Student: The target is a heavy metal-responsive transcriptional regulator from a Chthoniobacterales bacterium: MRRSETIRRESDADRGGGRARHVRGKNFPRAGRDVDSGGCVKPKPLLIGQLAASAGIKSDSVRFYERCGLLPKPQRSAAGYRVYDGAAVSRLRFIKRAQSLGFSLDEVRRILSLQGQGKATCQSVLAIAAATLHETEVKLRELQKFRDSLAENVKRWERLPARRRCAAEFCGLIESSS

The starting design is a 64-residue minibinder: MRAALKKLARLAYTKSMRSNVEAYLKIADNDGDDDDDDGGFTDAAFMRFLFENYPDEVRFILSQ

Modelled complex:
């Protein structure tokens, strides 16, 4: 077995600016190499731009989720910058996906709480999705009722003689409707 | 920008978008936090978030 590279040199595409090193691929980026310290958080501290890129979102989204309480407050570097770790990447990817599927912030918060306790979350997720589908179906039905009522009124108003339309104090179409 | 966000909060039909807009407006009314040292999270930044994540709904509502 040649451990030729399981440890690469991380292309570190991020230098300068404080990009530390490396994120890519799935939730387990990589290759355990020098997993050394770049700050107080091991092994791969991330600044907010690196976190956002690793999670496939923009930095603005990271700040929004943090202010909403979905992401724990990060530690700060000695220079005062927010510093994150790989658990934050996984959490943000989950948040983005859950929200794209229609879960509210409170629902996402509940799911993350269950996951943090090591509990099976899929039954809870399915129950939330089913309730959301039902709620959506109810709203769709109410909107369809309104559309149908409006369509019927428009048909009736189009048949109303012009003389009746204009005889009322405000608008004969509305005043003659009950 | 804030008037558009209030319109979105009133007319949003996707639960997650409405939840996000309502949460943002509550935060924006309470103002910043010192952990946003670059000037905080602005209405413009949040509008970009909404266009990226809910493009069709935002465009539909704001076109009304």
């Amino acid at each position: 077995m040649r451990r030729s590279e399981t440890i690469r040199r991380e292309s570190d595409a991020d230098r300068g600016g404080g990009r530390a090193r490396h994120v890519r691929g799935k939730n387990f980026p990589r290759a355990g190499r020098d997993v050394d310290s770049g700050g107080c958080v091991k092994p791969k501290p991330l600044l907010i731009g690196q976190l956002a890129a690793s999670a496939g979102i923009k930095s603005d989204s990271v700040r929004f989720y943090e202010r909403c309480g979905l992401l724990p407050k990060p530690q700060r570097s000695a220079a005062g910058y927010r510093v994150y770790d790989g658990a934050a990447v996984s959490r943000l990817r989950f948040i983005k996906r859950a929200q794209s599927l229609g879960f509210s912030l409170d629902e996402v918060r509940r799911i993350l709480s269950l996951q943090g306790q090591g509990k099976a979350t899929c039954q809870s997720v399915l129950a939330i999705a089913a309730a959301t589908l039902h709620e959506t179906e109810v709203k769709l039905r109410e909107l369809q009722k309104f559309r149908d009522s409006l369509a019927e009124n428009v048909k009736r108003w189009e048949r109303l003689p012009a003389r009746r339309r204009c005889a009322a104090e405000f608008c004969g179409l509305i005043e003659s409707s009950s | 920008m804030r008037a558009a966000l209030k319109k979105l909060a009133r007319l949003a039909y996707t639960k997650s978008m409405r939840s996000n807009v309502e949460a943002y407006l509550k935060i924006a009314d309470n103002d910043g936090d010192d952990d946003d040292d670059d000037g905080g999270f602005t209405d413009a930044a949040f509008m970009r978030f909404l266009f990226e994540n809910y493009p069709d709904e935002v465009r539909f509502i704001l076109s009304q």

How does it sit?

Tutor: Its second and third helices meet the target around F64, which binder residues N20, F41, F46 and F49 all touch. The binder's S16 and S19 hydrogen-bond to the target's backbone, while an aspartate-rich loop pairs with target R63, K73 and R82. All structures and outcomes here come from computation, not measurement. Each mutant changes the best binder so far, called the reference.

Student: Does D36->G with F46->W make this binder stickier?

Tutor: No, it is predicted to be far less sticky. In the reference, D36 forms a salt bridge with target R82, and F46 rests against target F64. The mutant has no reliable pose. Lost charge or added bulk could be responsible.

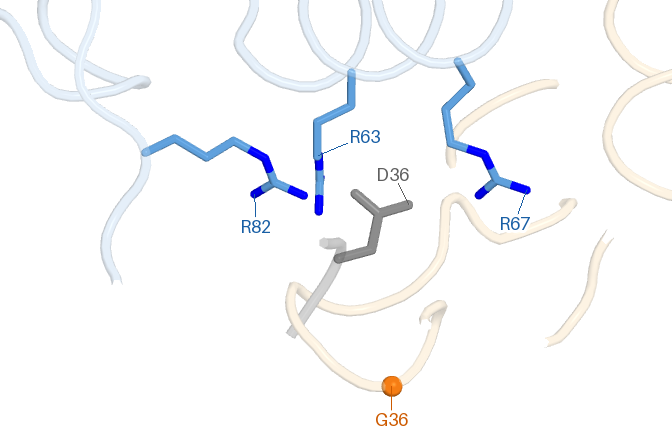
D36->G overlaid on the reference pose near target R63, R67 and R82, with the old side chain gray, the new residue orange and target residues blue. These views use one predicted model apiece and draw its polar contacts as dashes; the text goes by what most predictions agree on, which may be fewer bonds.

Student: True or false: D38->V with R48->E would cost some binding.

Tutor: False; predicted binding is about the same, and the reference stays. Valine gives up the loop's salt bridge to target R63. On helix 3, the charge reversal at 48 swaps target D60 for K58 as its partner, and binder D37 gains a bridge to target R76. These gains may offset the losses.

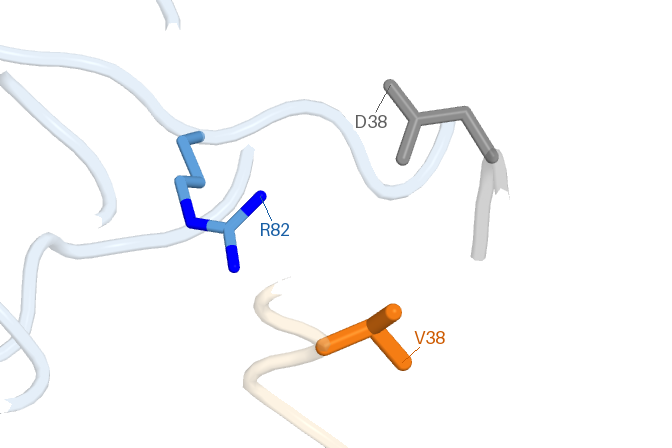
D38->V near target R82, with the reference overlaid on the new pose.

Student: Is R18->H with D35->N harmful or helpful?

Tutor: Harmful, the prediction suggests. R18 on helix 2 lies near the like-charged target K139, while D35 pairs with target K73. Losing that attraction may outweigh any relief from repulsion, but the mutant's placement is too uncertain to tell.

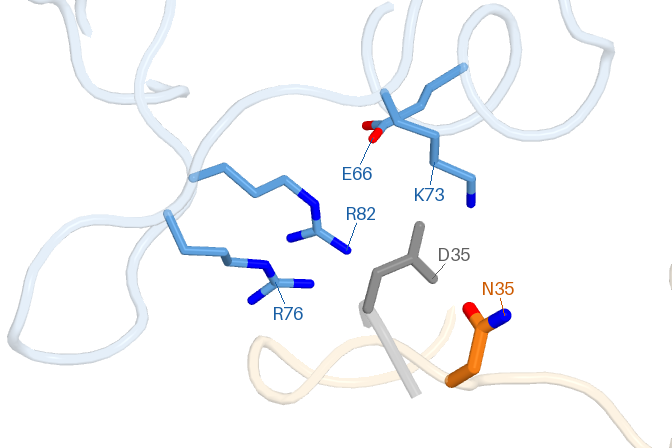
D35->N overlaid on the reference pose near target E66, K73, R76 and R82.

Student: Does I27->R make the binder stickier?

Tutor: No, far less sticky in the model. I27 on helix 2 lies against target R67. No dependable pose emerges, but replacing a hydrophobic side chain with a positive one beside an arginine plausibly causes repulsion.

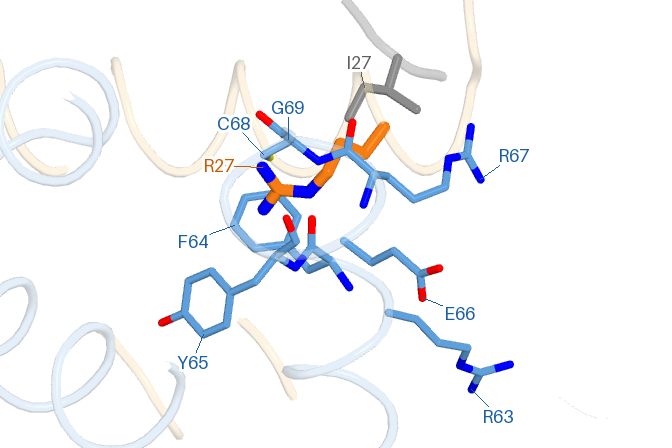
I27->R overlaid on the reference pose beside target R63 through G69.

Student: True or false: S16->N with F49->A would cost binding.

Tutor: True, a large loss is predicted, with no trustworthy pose. The small S16 sits against target G102 and bonds to the backbone of Q99, while F49 covers target S61, F64 and Y65. Asparagine may crowd the first site, and alanine may leave the second bare.

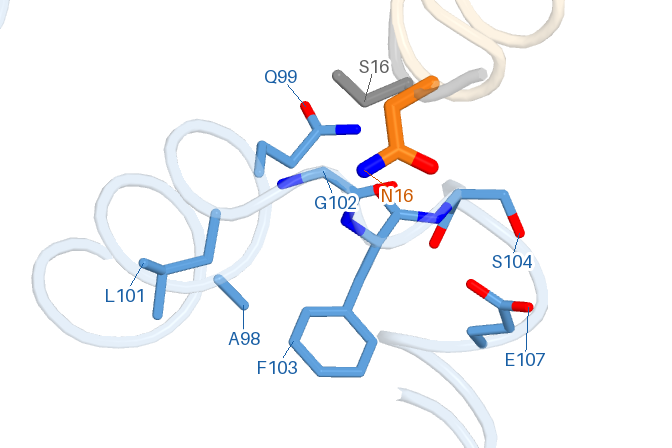
S16->N overlaid on the reference pose near target Q99, G102 and F103.

Student: Is K15->F with G40->V harmful or helpful?

Tutor: Very harmful, by prediction. K15 on helix 2 makes a salt bridge to target E107 and a hydrogen bond to T132, neither of which phenylalanine's side chain can supply. G40 in the loop only grazes target R63. The lysine is the natural suspect, but the changes come together and the mutant cannot be placed reliably.

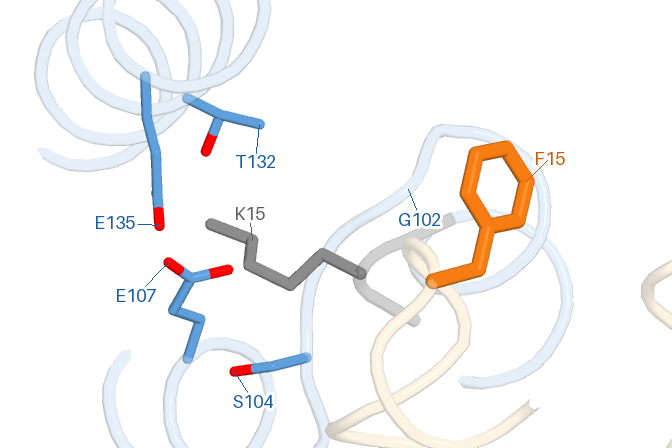
K15->F overlaid on the reference pose near target S104, E107 and T132.

Student: Does S19->T with F49->H make it stickier?

Tutor: No, about equally sticky as modelled, so neither is kept. Threonine preserves the hydrogen bond to the backbone of target L105. Histidine keeps a ring against target S61, F64 and Y65 and adds a hydrogen bond to S61. Elsewhere, polar contacts are both gained and lost, perhaps balancing out.

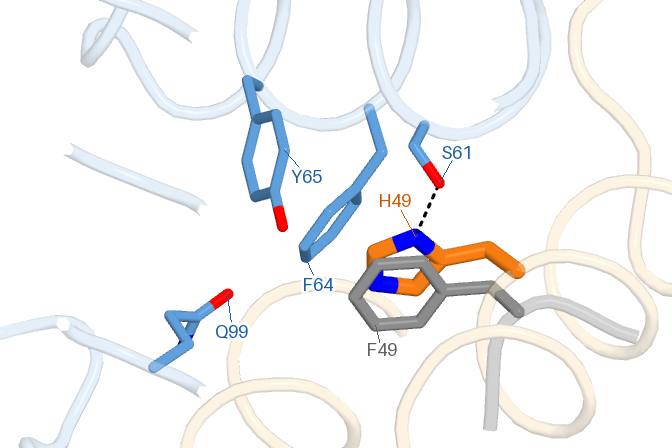
F49->H with target S61, F64, Y65 and Q99.

Student: True or false: Y54->F would cost binding.

Tutor: False; it gains predicted binding and becomes the reference. Either ring at this loop position only brushes target Q99, so local contacts do not explain why removing the hydroxyl helps. The effect may be indirect: binder Y24 now meets target F64, and binder S16 adds a hydrogen bond to the backbone of target F103.

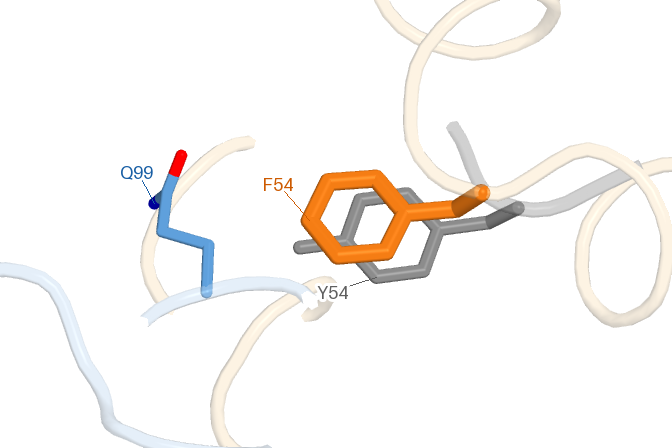
Y54->F beside target Q99.

Student: Is G40->P with F41->I harmful or helpful?

Tutor: Helpful, according to the prediction, and both join the reference. Position 41 keeps touching target F64 but trades D60 for R63. P40 hardly reaches the target, though neighboring G39 gains a backbone hydrogen bond to target R63. Proline may steady the loop, or isoleucine may fit better; their effects cannot be separated.

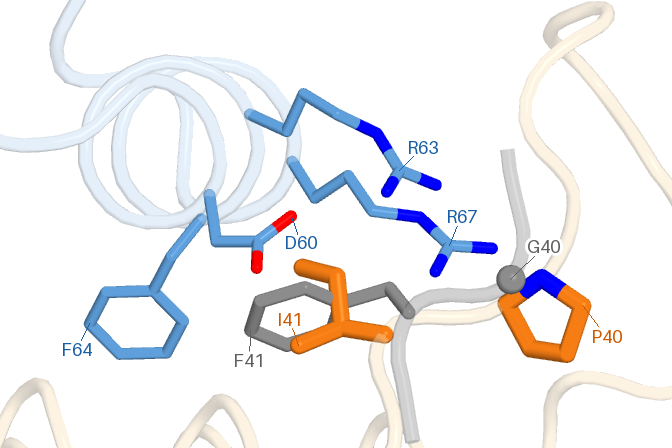
G40->P and F41->I with target D60, R63, F64 and R67.

Student: Does F46->M with E52->D make it stickier?

Tutor: Yes, it is predicted to be stickier, and both helix 3 changes carry forward. Flexible methionine maintains the hydrophobic contact with target F64. Where E52 simply leans on target K58, the shorter aspartate forms a salt bridge. That could explain the gain, though methionine may contribute too.

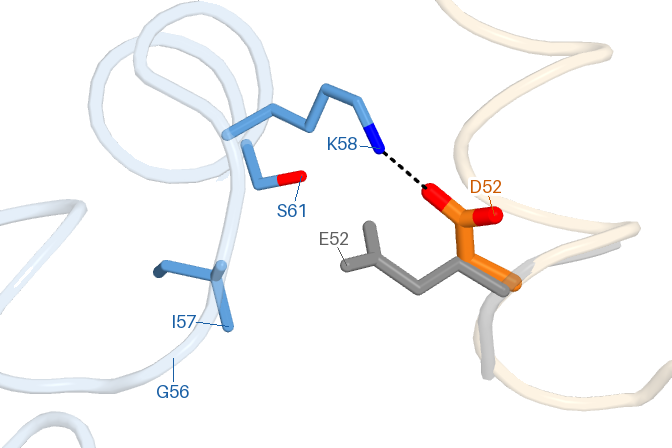
E52->D with target G56, I57, K58 and S61.

Student: True or false: N20->H with A45->I would cost binding.

Tutor: True, predicted binding falls. N20 on helix 2 touches target F64 and L105 and hydrogen-bonds to Q99. Histidine bonds to target Y65 instead, and binder Y24 loses its contact with target F64. Position 45 meets target D60 either way. The larger side chains may disturb the fit despite making new contacts.

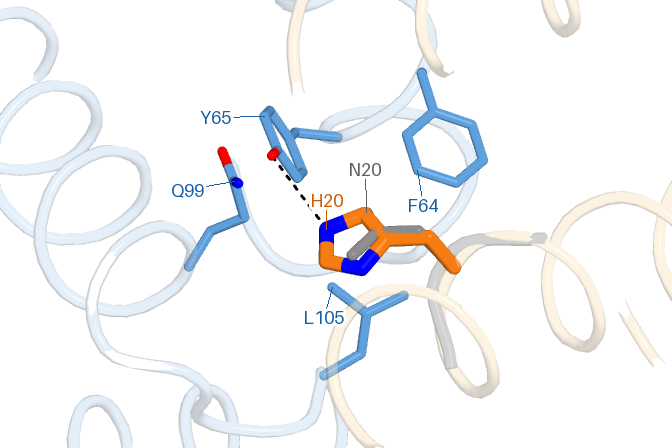
N20->H with target F64, Y65, Q99 and L105.

Student: Is D37->F with M46->A harmful or helpful?

Tutor: Very harmful, as computed. In this reference, D37 pairs with target R82 and M46 presses on target F64. Neither replacement keeps a steady contact, and binder N20 and Y24 also come off F64. A new contact there from binder A23 seems insufficient to compensate.

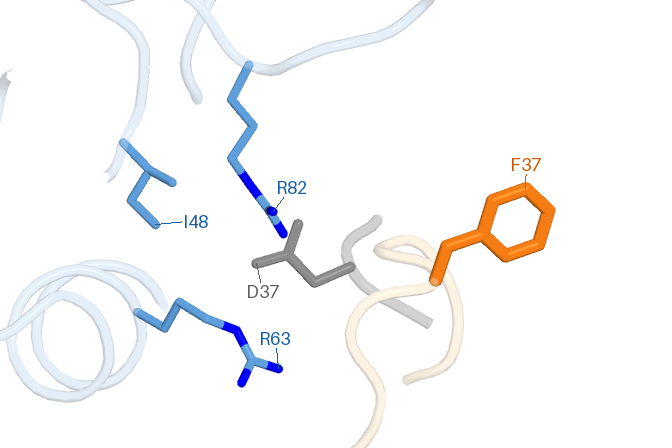
D37->F with target I48, R63 and R82.

Student: Does N20->A with I27->Q make it stickier?

Tutor: No, it is expected to be far less sticky. Alanine still touches target F64 but loses L105 and the hydrogen bond to Q99. Glutamine stays against target R67 but loses the contact I27 now makes with target F64. Both changes probably loosen helix 2.

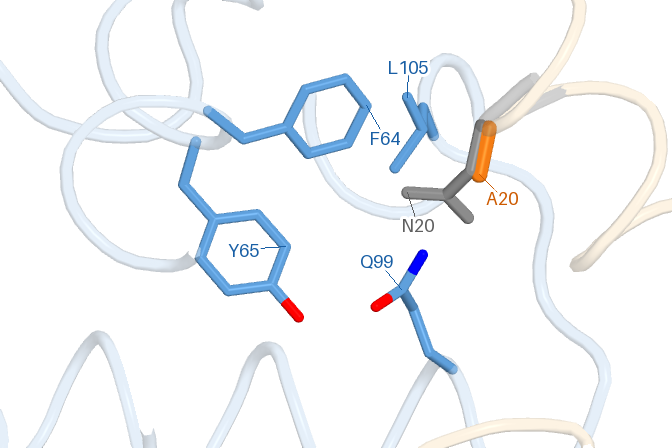
N20->A with target F64, Y65, Q99 and L105.

Student: True or false: N20->Q alone would cost binding.

Tutor: True, binding is lost in the model. Glutamine still touches target F64 and L105 and bonds to Q99, while binder N53 and F54 gain contacts with Q99. The contacts do not explain the loss; perhaps the longer amide fits less comfortably.

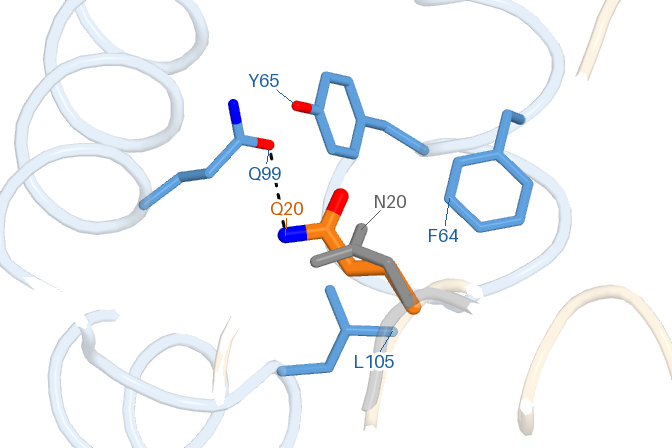
N20->Q with target F64, Y65, Q99 and L105.

Student: Is I41->H with F54->D harmful or helpful?

Tutor: Very harmful, the model suggests, and the pose is unresolved. I41 nestles against target R63 and F64, while F54 just skims target Q99. Both become more polar, which might upset the interface or the binder's own fold.

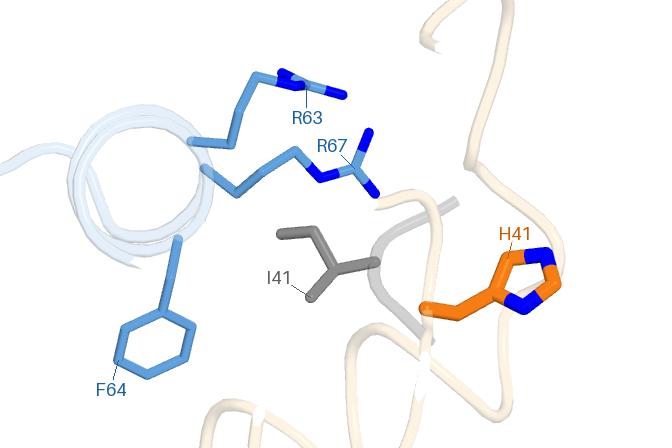
I41->H with target R63, F64 and R67.

Student: Does Y24->L with D36->W make it stickier?

Tutor: No, far less sticky by prediction. Leucine on helix 2 still reaches target F64. Tryptophan gives up D36's salt bridge, now to target R76, and spreads over target I48, V62, R63, E66 and R82. The pose shifts, and binder K15 loses its hydrogen bond to target T132 and its packing against S104 and E107. The new patch may come at the expense of the original fit.

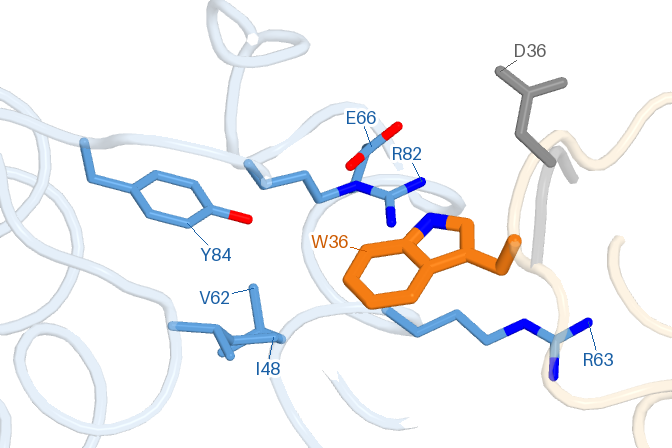
D36->W near target I48, V62, R63, E66 and R82, with the reference overlaid on the new pose.

Student: True or false: Y24->V with D36->I would cost binding.

Tutor: True, much of the predicted binding is lost, and no convincing pose appears. Isoleucine cannot form the salt bridge with target R76, and valine may be too short to cover target F64. Either could matter.

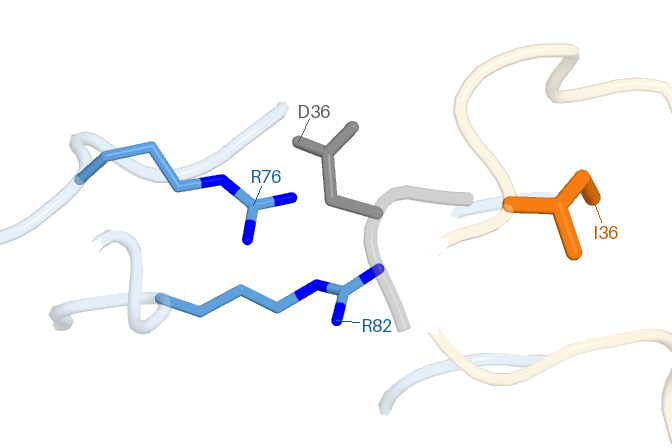
D36->I overlaid on the reference pose near target R76 and R82.

Student: Which design comes out best overall?

Tutor: The one carrying Y54->F, G40->P, F41->I, F46->M and E52->D. It is predicted to bind far better than the start, with a confidently modelled interface. Its sequence is: MRAALKKLARLAYTKSMRSNVEAYLKIADNDGDDDDDDGPITDAAMMRFLFDNFPDEVRFILSQ

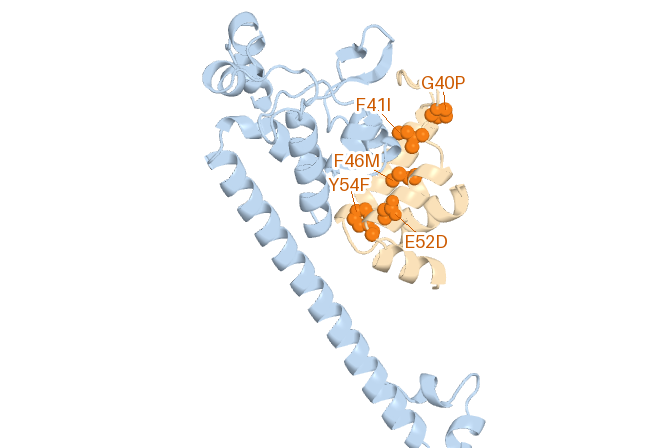
The final complex, with the target pale blue, the binder pale orange and side chains that differ from the start as orange spheres.

Student: What does this target want from a binder?

Tutor: The predictions favor a largely hydrophobic cover over target F64, supplied by binder Y24, I27, I41, M46 and F49. A histidine ring appears tolerable at 49. At binder position 20, asparagine bonds to target Q99 and does better than even glutamine. Further along that helix, the favored design has small hydroxyl side chains at 16 and 19 against the target's backbone, and K15 reaching target E107 and T132.

Around this core, they favor complementary charges: binder D33, D36 and D37 face target R67, R76 and R82, while binder R48 and D52 face target D60 and K58. They also prefer phenylalanine to tyrosine at 54, and the P40 and I41 pair in the loop.

They argue against arginine at 27 and, less certainly because those changes come in pairs, against alanine at 46 or 49 and removing the charge at 15, 36 or 37. Extra contact from a bigger side chain is no guarantee of better predicted binding.